# Reshaping a nanobody against a Knr4/Smi1-like protein

A lysine projected from a strand of the target, the Knr4/Smi1-like domain-containing protein of Clostridium kluyveri, and met acidic side chains from a 125-residue nanobody. Around it lay hydrophobic residues and a helical stretch carrying both kinds of charge.

Target sequence: MNVERELGVKLPDSYKEFLKNYNGARIFDYDGLDGFIILGTKDIPKVNKFAKATFEDDWLESIIIFAKYIGESNYLGFDGSKDESEYAVIDCFFEELPEDWSQIAINFDDFLEKVVEQQGKKFWLS

Starting nanobody: QVQLVESGGGSVQAGGSLRLSCVASGDVYRIAFMGWFRQAPGKEREGVAALDNIGTEIYYADSVKGRFTVSLDNAKNTVYLQMNSLKPEDTALYYCAATRRPISEPLNPGLYGYWGQGTQVTVSA

Co-folded model of the target and the binder:
Amino acid sequence: MNVERELGVKLPDSYKEFLKNYNGARIFDYDGLDGFIILGTKDIPKVNKFAKATFEDDWLESIIIFAKYIGESNYLGFDGSKDESEYAVIDCFFEELPEDWSQIAINFDDFLEKVVEQQGKKFWLS
Amino acid sequence: QVQLVESGGGSVQAGGSLRLSCVASGDVYRIAFMGWFRQAPGKEREGVAALDNIGTEIYYADSVKGRFTVSLDNAKNTVYLQMNSLKPEDTALYYCAATRRPISEPLNPGLYGYWGQGTQVTVSA
Repeated sequence: MNVERELGVKLPDSYKEFLKNYNGARIFDYDGLDGFIILGTKDIPKVNKFAKATFEDDWLESIIIFAKYIGESNYLGFDGSKDESEYAVIDCFFEELPEDWSQIAINFDDFLEKVVEQQGKKFWLS
Repeated sequence: QVQLVESGGGSVQAGGSLRLSCVASGDVYRIAFMGWFRQAPGKEREGVAALDNIGTEIYYADSVKGRFTVSLDNAKNTVYLQMNSLKPEDTALYYCAATRRPISEPLNPGLYGYWGQGTQVTVSA
């Protein structure tokens, strides 16, 4: 996948499968109040370059930003630090350092399930 | 360091159209949001339109919804403001602004740290 080469990291299998069927998505978009943007292949490199430039030496190369909570500047990422096919989902709260970002879902499918269960509301504490 | 240069201002009759451009240079990879702001004489600066660094979050002031469109050309690091159905009330100095912080109020000028010098838009009756 060209995105993986550009990022220098492997994407989780479930997210790659999602990208084959939906090249990005807006989920439960309530006119910018709640909901999520799942990044497509064109947007992933720019957002990750932005995050890396923001944190400089504090950036962890295993992190891959893949989504945003709409209406807030709250990014969501994969923790690719383990060499596995699926990654935990973390709250990439830019007011904290990447080393302190907390897990909010055990993988991409669990994240999507939680989004559906909460109808696009923010389901974690920042 | 981010530098912003606006262009495209001018004079037009009510009902007319103008397209503003804002070219960003410098540390453009650090930009989280860009926006258009305006200030009429004797009034406070106000948000007009804003978008995030990939163009997926887009915000408009109520007074311009349906008439103005903001867009992003990532390849040129340029943000545009297409202004249609212009009214005399749209007369103002229009500023491009950028912030390096993810923000929850994209039309709040107080959250933006980088500003252009502005381009004048004058709409005559």

That lysine, target K68, formed salt bridges with D52 and E57 in the binder's CDR2. CDR1 lay along the helical stretch, while CDR3 reached target S73, Y75 and F94. Numbering is sequential along each chain and follows no antibody scheme.

All structures and binding outcomes here were computed rather than measured. A script chose the replacements, always in the binder, and applied them to the running best.

## 1. N53R

Against the running best, still the starting nanobody, N53R was predicted to bind far more weakly. Binder N53 in CDR2 had made a backbone hydrogen bond to target K46. The variant could not be placed reliably, so it is only an inference that arginine was too long, or too positive, beside that lysine.

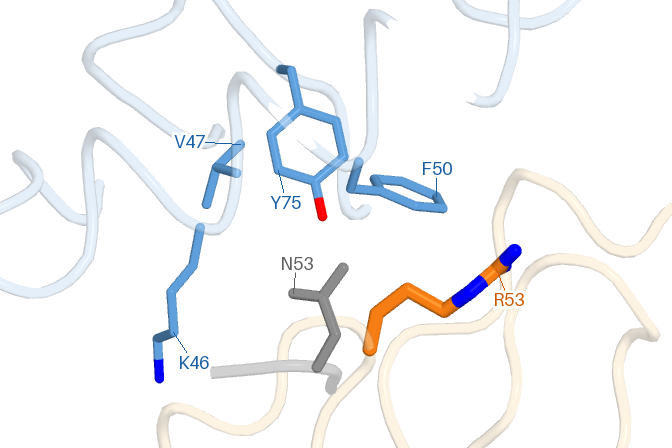
N53R is shown with target K46, V47, F50 and Y75, with the old side chain gray, the new one orange and target residues blue. In every panel, a dashed line is a polar contact in that particular model; some don't hold up in repeat predictions, and the text doesn't count them.

## 2. D52Q

The D52Q variant, built from the running best, was modelled as a far weaker binder. Neutral glutamine cannot reproduce the salt bridge from binder D52 to target K68. Lost charge is a plausible cause, although the side chain also grew and no trustworthy pose emerged.

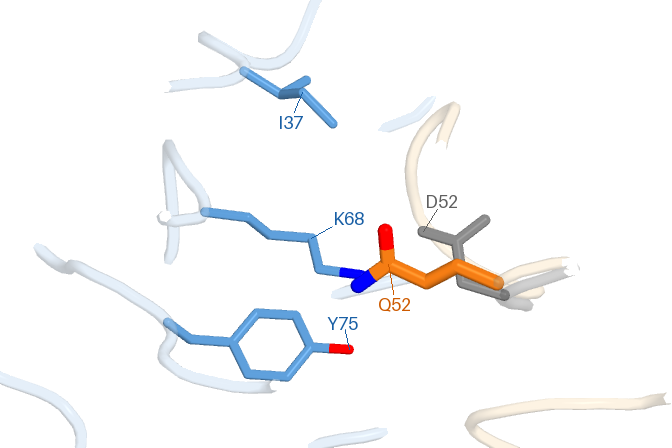
D52Q is laid onto the earlier design's pose beside target I37, K68 and Y75.

## 3. Y29D

The Y29D form was predicted to grip the target more tightly and became the running best. This CDR1 tyrosine had rested against target K49. Aspartate kept that contact and added a salt bridge, which apparently outweighed the loss of binder N53's backbone hydrogen bond to target K46.

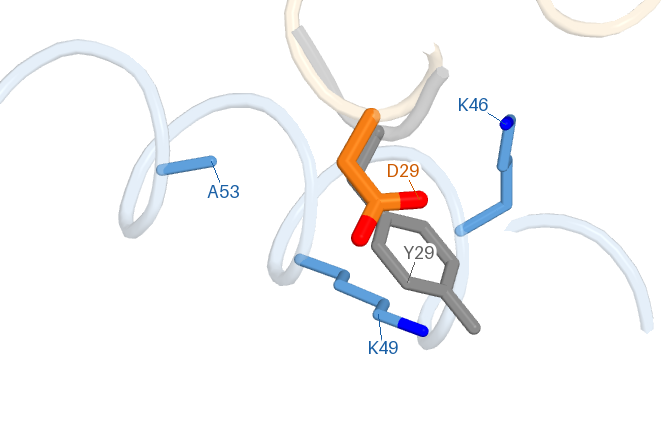
Y29D is shown with target K46, K49 and A53.

## 4. T56S

Compared with the running best, the binder carrying T56S gained predicted affinity, and the replacement was kept. Like threonine, serine at this CDR2 position made a backbone hydrogen bond to target R26 and lay against target I37. Only a methyl group was removed, and the unchanged contacts do not explain the gain.

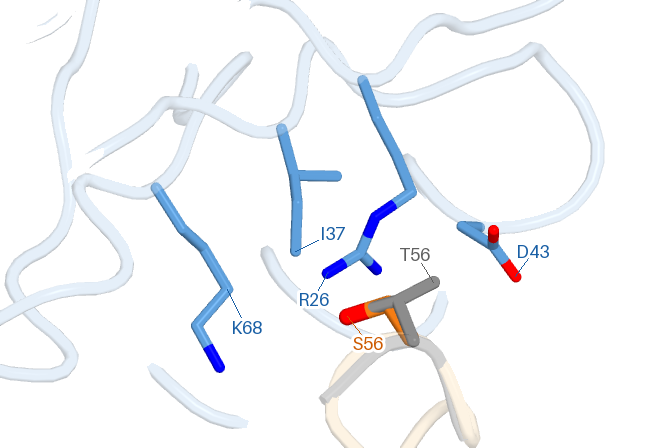
T56S is shown with target R26, I37, D43 and K68.

## 5. Y59K

The predicted effect of Y59K was neither stronger nor weaker binding, and it was not kept. The CDR2 tyrosine had only grazed target G32 and I70, and lysine found no lasting partner. There seemed to be little to lose at this edge of the interface.

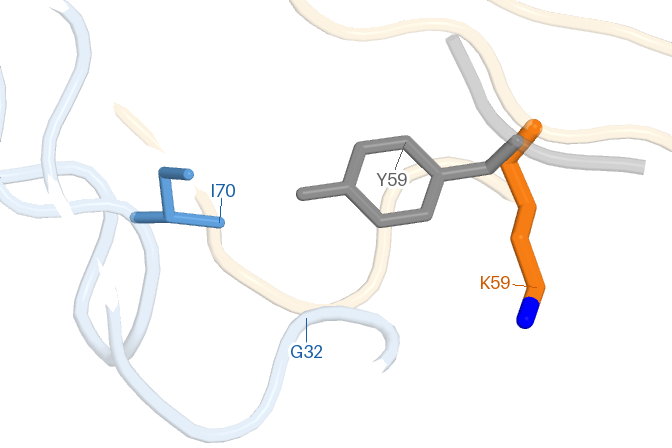
Y59K is shown with target G32 and I70.

## 6. I54L

I54L came out far weaker than the running best in the prediction. Binder I54 in CDR2 had nestled against target D43, K46 and V47. Leucine kept those neighbours and reached target L39, while binder N74 gained a hydrogen bond to target K46 and binder P102 lost its packing against target S73. Moving the side-chain branch may have shifted how the nanobody sat, but the contacts hardly account for so large a loss.

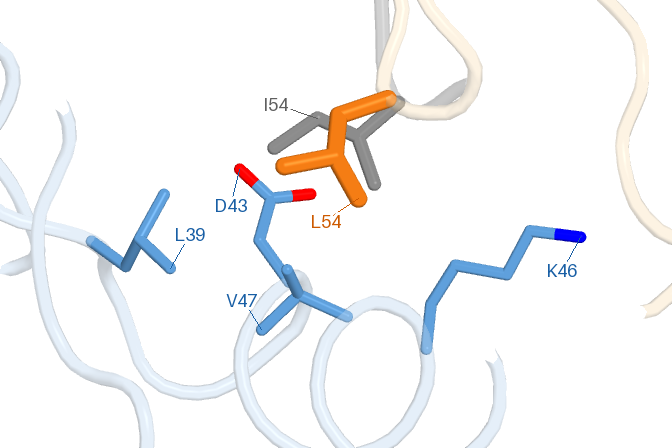
I54L is shown with target L39, D43, K46 and V47.

## 7. E57F

Built from the running best, the E57F variant was computed to be much the weaker binder. By this stage, binder E57 paired with target K68, lay against target I70 and hydrogen-bonded to target S73. Phenylalanine packed against these residues and target I37 but could make neither polar interaction. Binder S56 gained a hydrogen bond to target K68, and binder P102 lost its packing against target S73. Hydrophobic contact seemed a poor substitute for the charge pair.

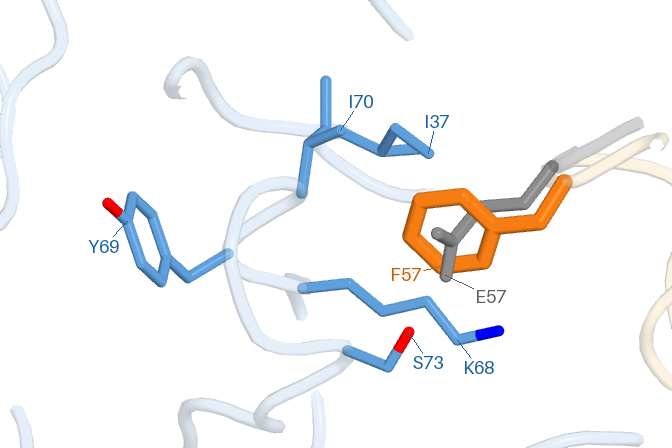
E57F is shown with target I37, K68, Y69, I70 and S73.

## 8. F33W and R100L

The form with F33W and R100L was predicted to hold the target more tightly, and both replacements were carried forward. Before and after, binder position 33 in CDR1 only brushed target S73, as position 100 in CDR3 did target F50.

The contacts changed elsewhere. Binder I103 gained a backbone hydrogen bond to target S73, while binder E57 gave up its bond to that serine and settled against target I37. This suggests an indirect adjustment of the loops, for which neither replacement can be credited alone.

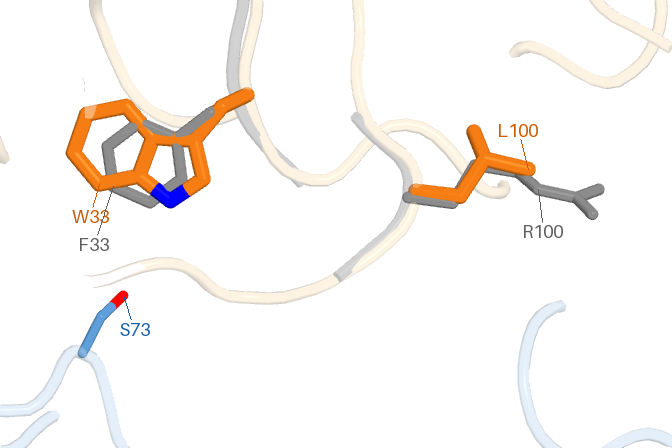
F33W and R100L are shown with target S73.

## 9. A32G and N53W

Relative to the running best, the binder carrying A32G and N53W showed a large loss of predicted affinity. Binder A32 in CDR1 had sat against target F50, and binder N53 against target K46. Glycine removed a packing methyl group while tryptophan added considerable bulk. Either could have done harm, and there was no dependable pose to inspect.

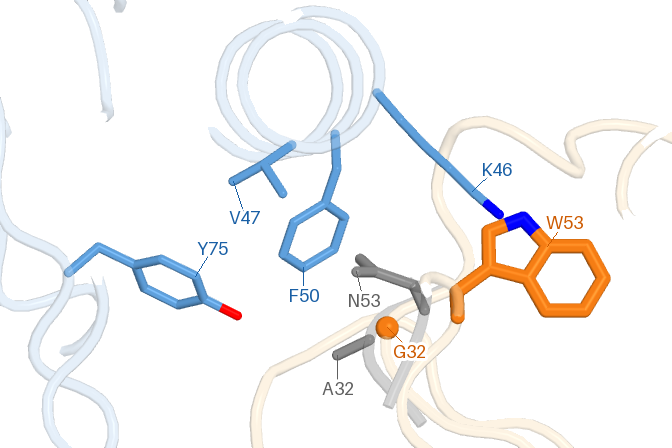
A32G and N53W are shown with target K46, V47, F50 and Y75.

## 10. E57A

The expected effect of E57A was much weaker binding. Alanine lost the salt bridge to target K68 and the packing against target I37 and I70, leaving a glancing contact with target R26. Since a small side chain fared badly, as phenylalanine had, the missing carboxylate was a likelier explanation than crowding.

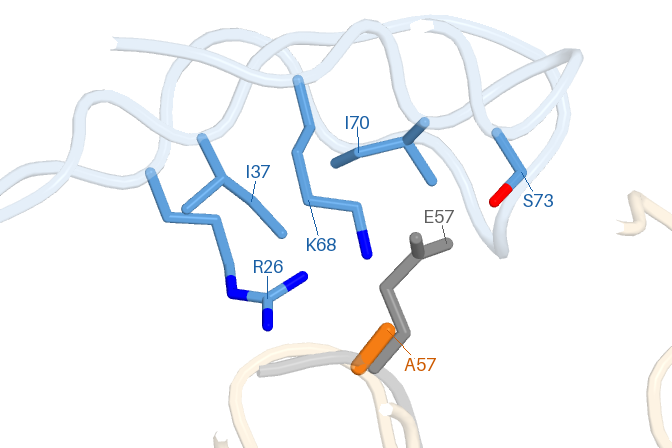
E57A is shown with target R26, I37, K68, I70 and S73.

## 11. P102E

Set against the running best, P102E was far weaker in modelled binding. This CDR3 proline had fitted against target S73, Y75 and F94. Glutamate gained a salt bridge to target K68 and a hydrogen bond to target Y75, but it left target F94, and binder I103 lost its backbone bond to target S73. Proline's nonpolar ring and constrained backbone probably mattered more than the added polar contacts.

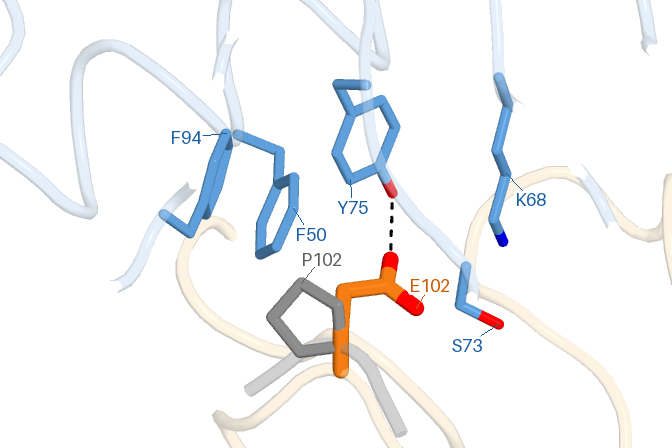
P102E is shown with target F50, K68, S73, Y75 and F94.

## 12. N53Q and I54S

The variant made from the running best with N53Q and I54S was predicted to be the weaker binder by far. Both original residues had leaned on target K46, with the isoleucine also covering target D43 and V47. No convincing pose remained. The longer amide, the lost hydrophobic surface or both may have been responsible.

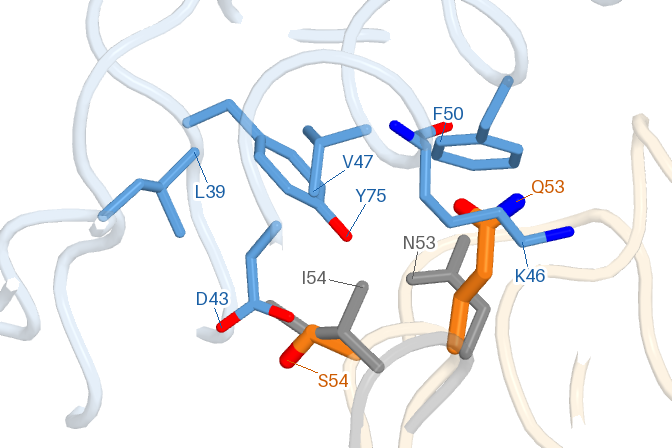
N53Q and I54S are laid onto the earlier design's pose beside target L39, D43, K46, V47, F50 and Y75.

## 13. N53M

The N53M form was modelled as gripping far less tightly. Asparagine had rested against target K46, whereas the methionine variant could not be positioned with any certainty. Methionine is neutral, so charge repulsion could not explain both this result and N53R. A need for a short, uncharged polar side chain would fit both.

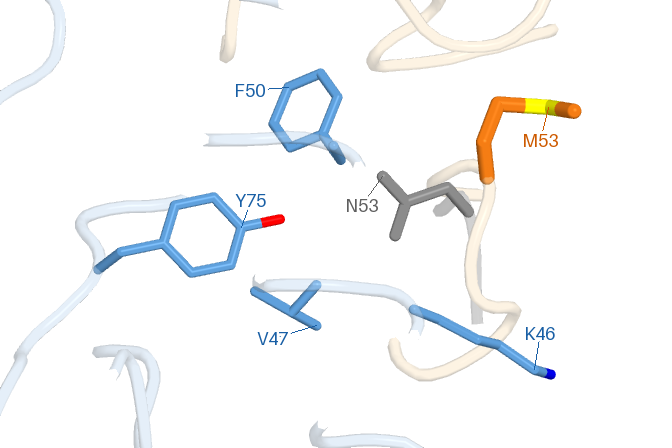
N53M is shown with target K46, V47, F50 and Y75.

## 14. E57W

Compared with the running best, the binder carrying E57W suffered a large loss of computed affinity. Tryptophan kept the packing against target I37 and I70 and lay against target K68, to which binder S56 gained a hydrogen bond. As with phenylalanine and alanine, however, the salt bridge was gone, again pointing to the charge.

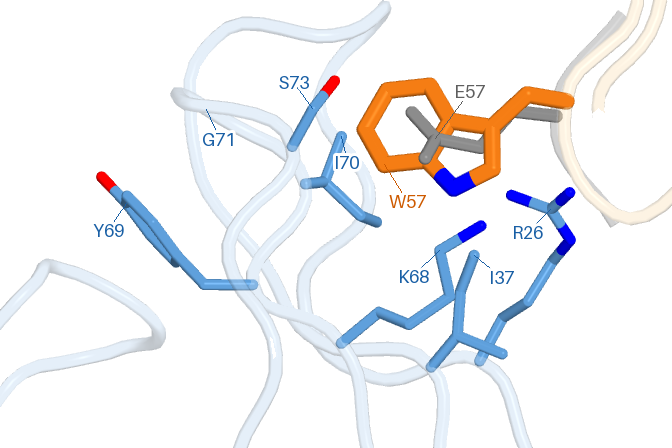
E57W is shown among target residues including I37, K68 and I70.

## 15. V28D and N53D

The predicted result of V28D with N53D was far weaker binding. Binder V28 in CDR1 had scarcely reached target K46, and its replacement made no stable contact. At binder position 53, packing against target K46 gave way to faint contacts with target K46, V47, F50 and Y75. Aspartate matches asparagine in size, so its charge may have been unwelcome among these largely hydrophobic neighbours, though V28D could also have contributed.

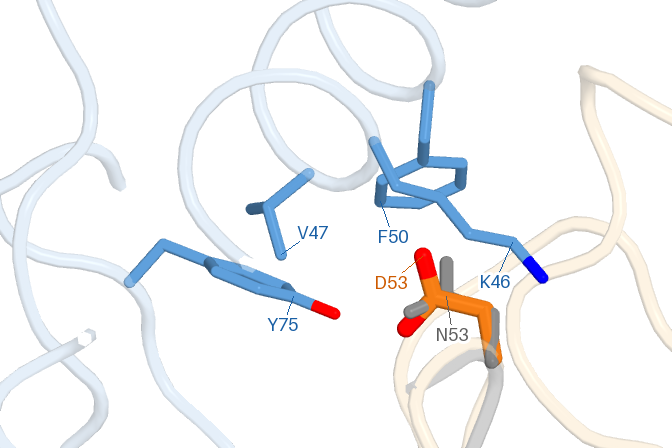
N53D is shown with target K46, V47, F50 and Y75.

## 16. R30S and Y59S

R30S with Y59S was predicted to be about equivalent to the running best, and neither was kept. Binder R30 in CDR1 had packed against target A53 and E56, hydrogen-bonding to the former's backbone and forming a salt bridge with the latter. Serine merely skimmed target F50, A53 and T54, while binder position 59 lost its light contact with target G32 and I70.

The arginine's interactions may have been worth less than they looked, or a new hydrogen bond from binder E57 to the backbone of target G71 may have compensated.

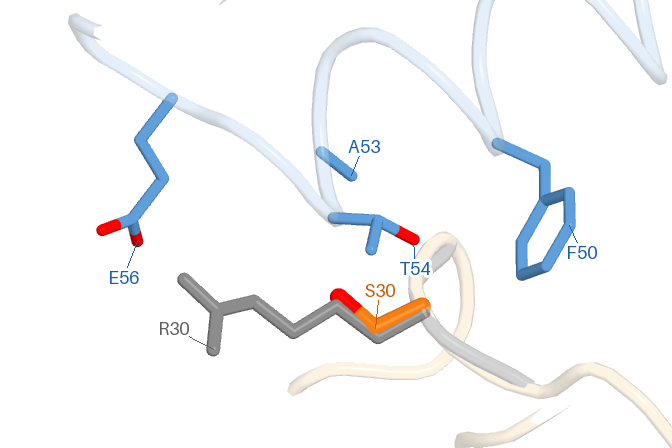
R30S is shown with target F50, A53, T54 and E56.

## 17. R30N and I54Q

Built from the running best, the variant with R30N and I54Q was computed to bind far more weakly. The nanobody adopted a different pose, with position 30 leaving target A53 and E56, and position 54 leaving target D43, K46 and V47. Neither found a steady new partner. Earlier designs cast more suspicion on I54Q, but this pair did not isolate it.

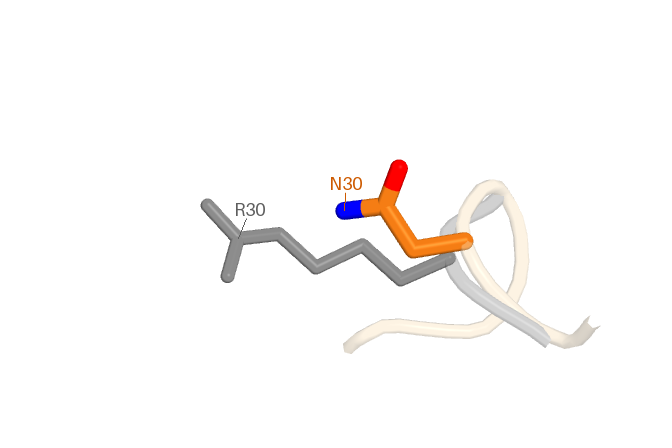
R30N is shown with the old binder laid onto the new pose and no target residue close enough to draw.

## The best design and what the target wants

The best overall was design 8, which carried Y29D, F33W, T56S and R100L. It was predicted to bind far better than the starting nanobody, and its interface was modelled with confidence.

Final nanobody: QVQLVESGGGSVQAGGSLRLSCVASGDVDRIAWMGWFRQAPGKEREGVAALDNIGSEIYYADSVKGRFTVSLDNAKNTVYLQMNSLKPEDTALYYCAATLRPISEPLNPGLYGYWGQGTQVTVSA

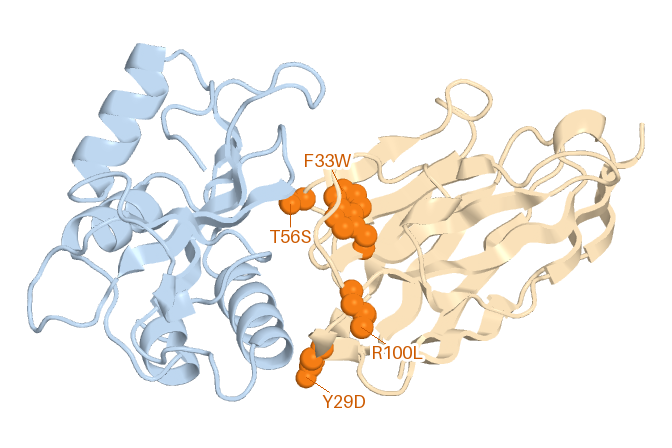
The whole final complex is shown with the target pale blue, the binder pale orange and the side chains that differ from the start as orange spheres.

The predictions favored an interface centred on CDR2, with acidic binder residues at 52 and 57 facing target K68, a compact neutral asparagine at 53, and isoleucine at 54 against target D43, K46 and V47. In CDR3 they favored proline at 102 against target Y75 and F94.

Around that core, they preferred aspartate at binder position 29 opposite target K49, serine at 56, and tryptophan at 33 together with leucine at 100. Binder position 59 appeared tolerant, as did 30 on thinner evidence, while alanine at 32 was never tested alone.

By these predictions, the changes to avoid in the binder were removing either acid facing target K68, enlarging position 53, reshaping position 54 even to leucine, and trading the proline at 102 for glutamate.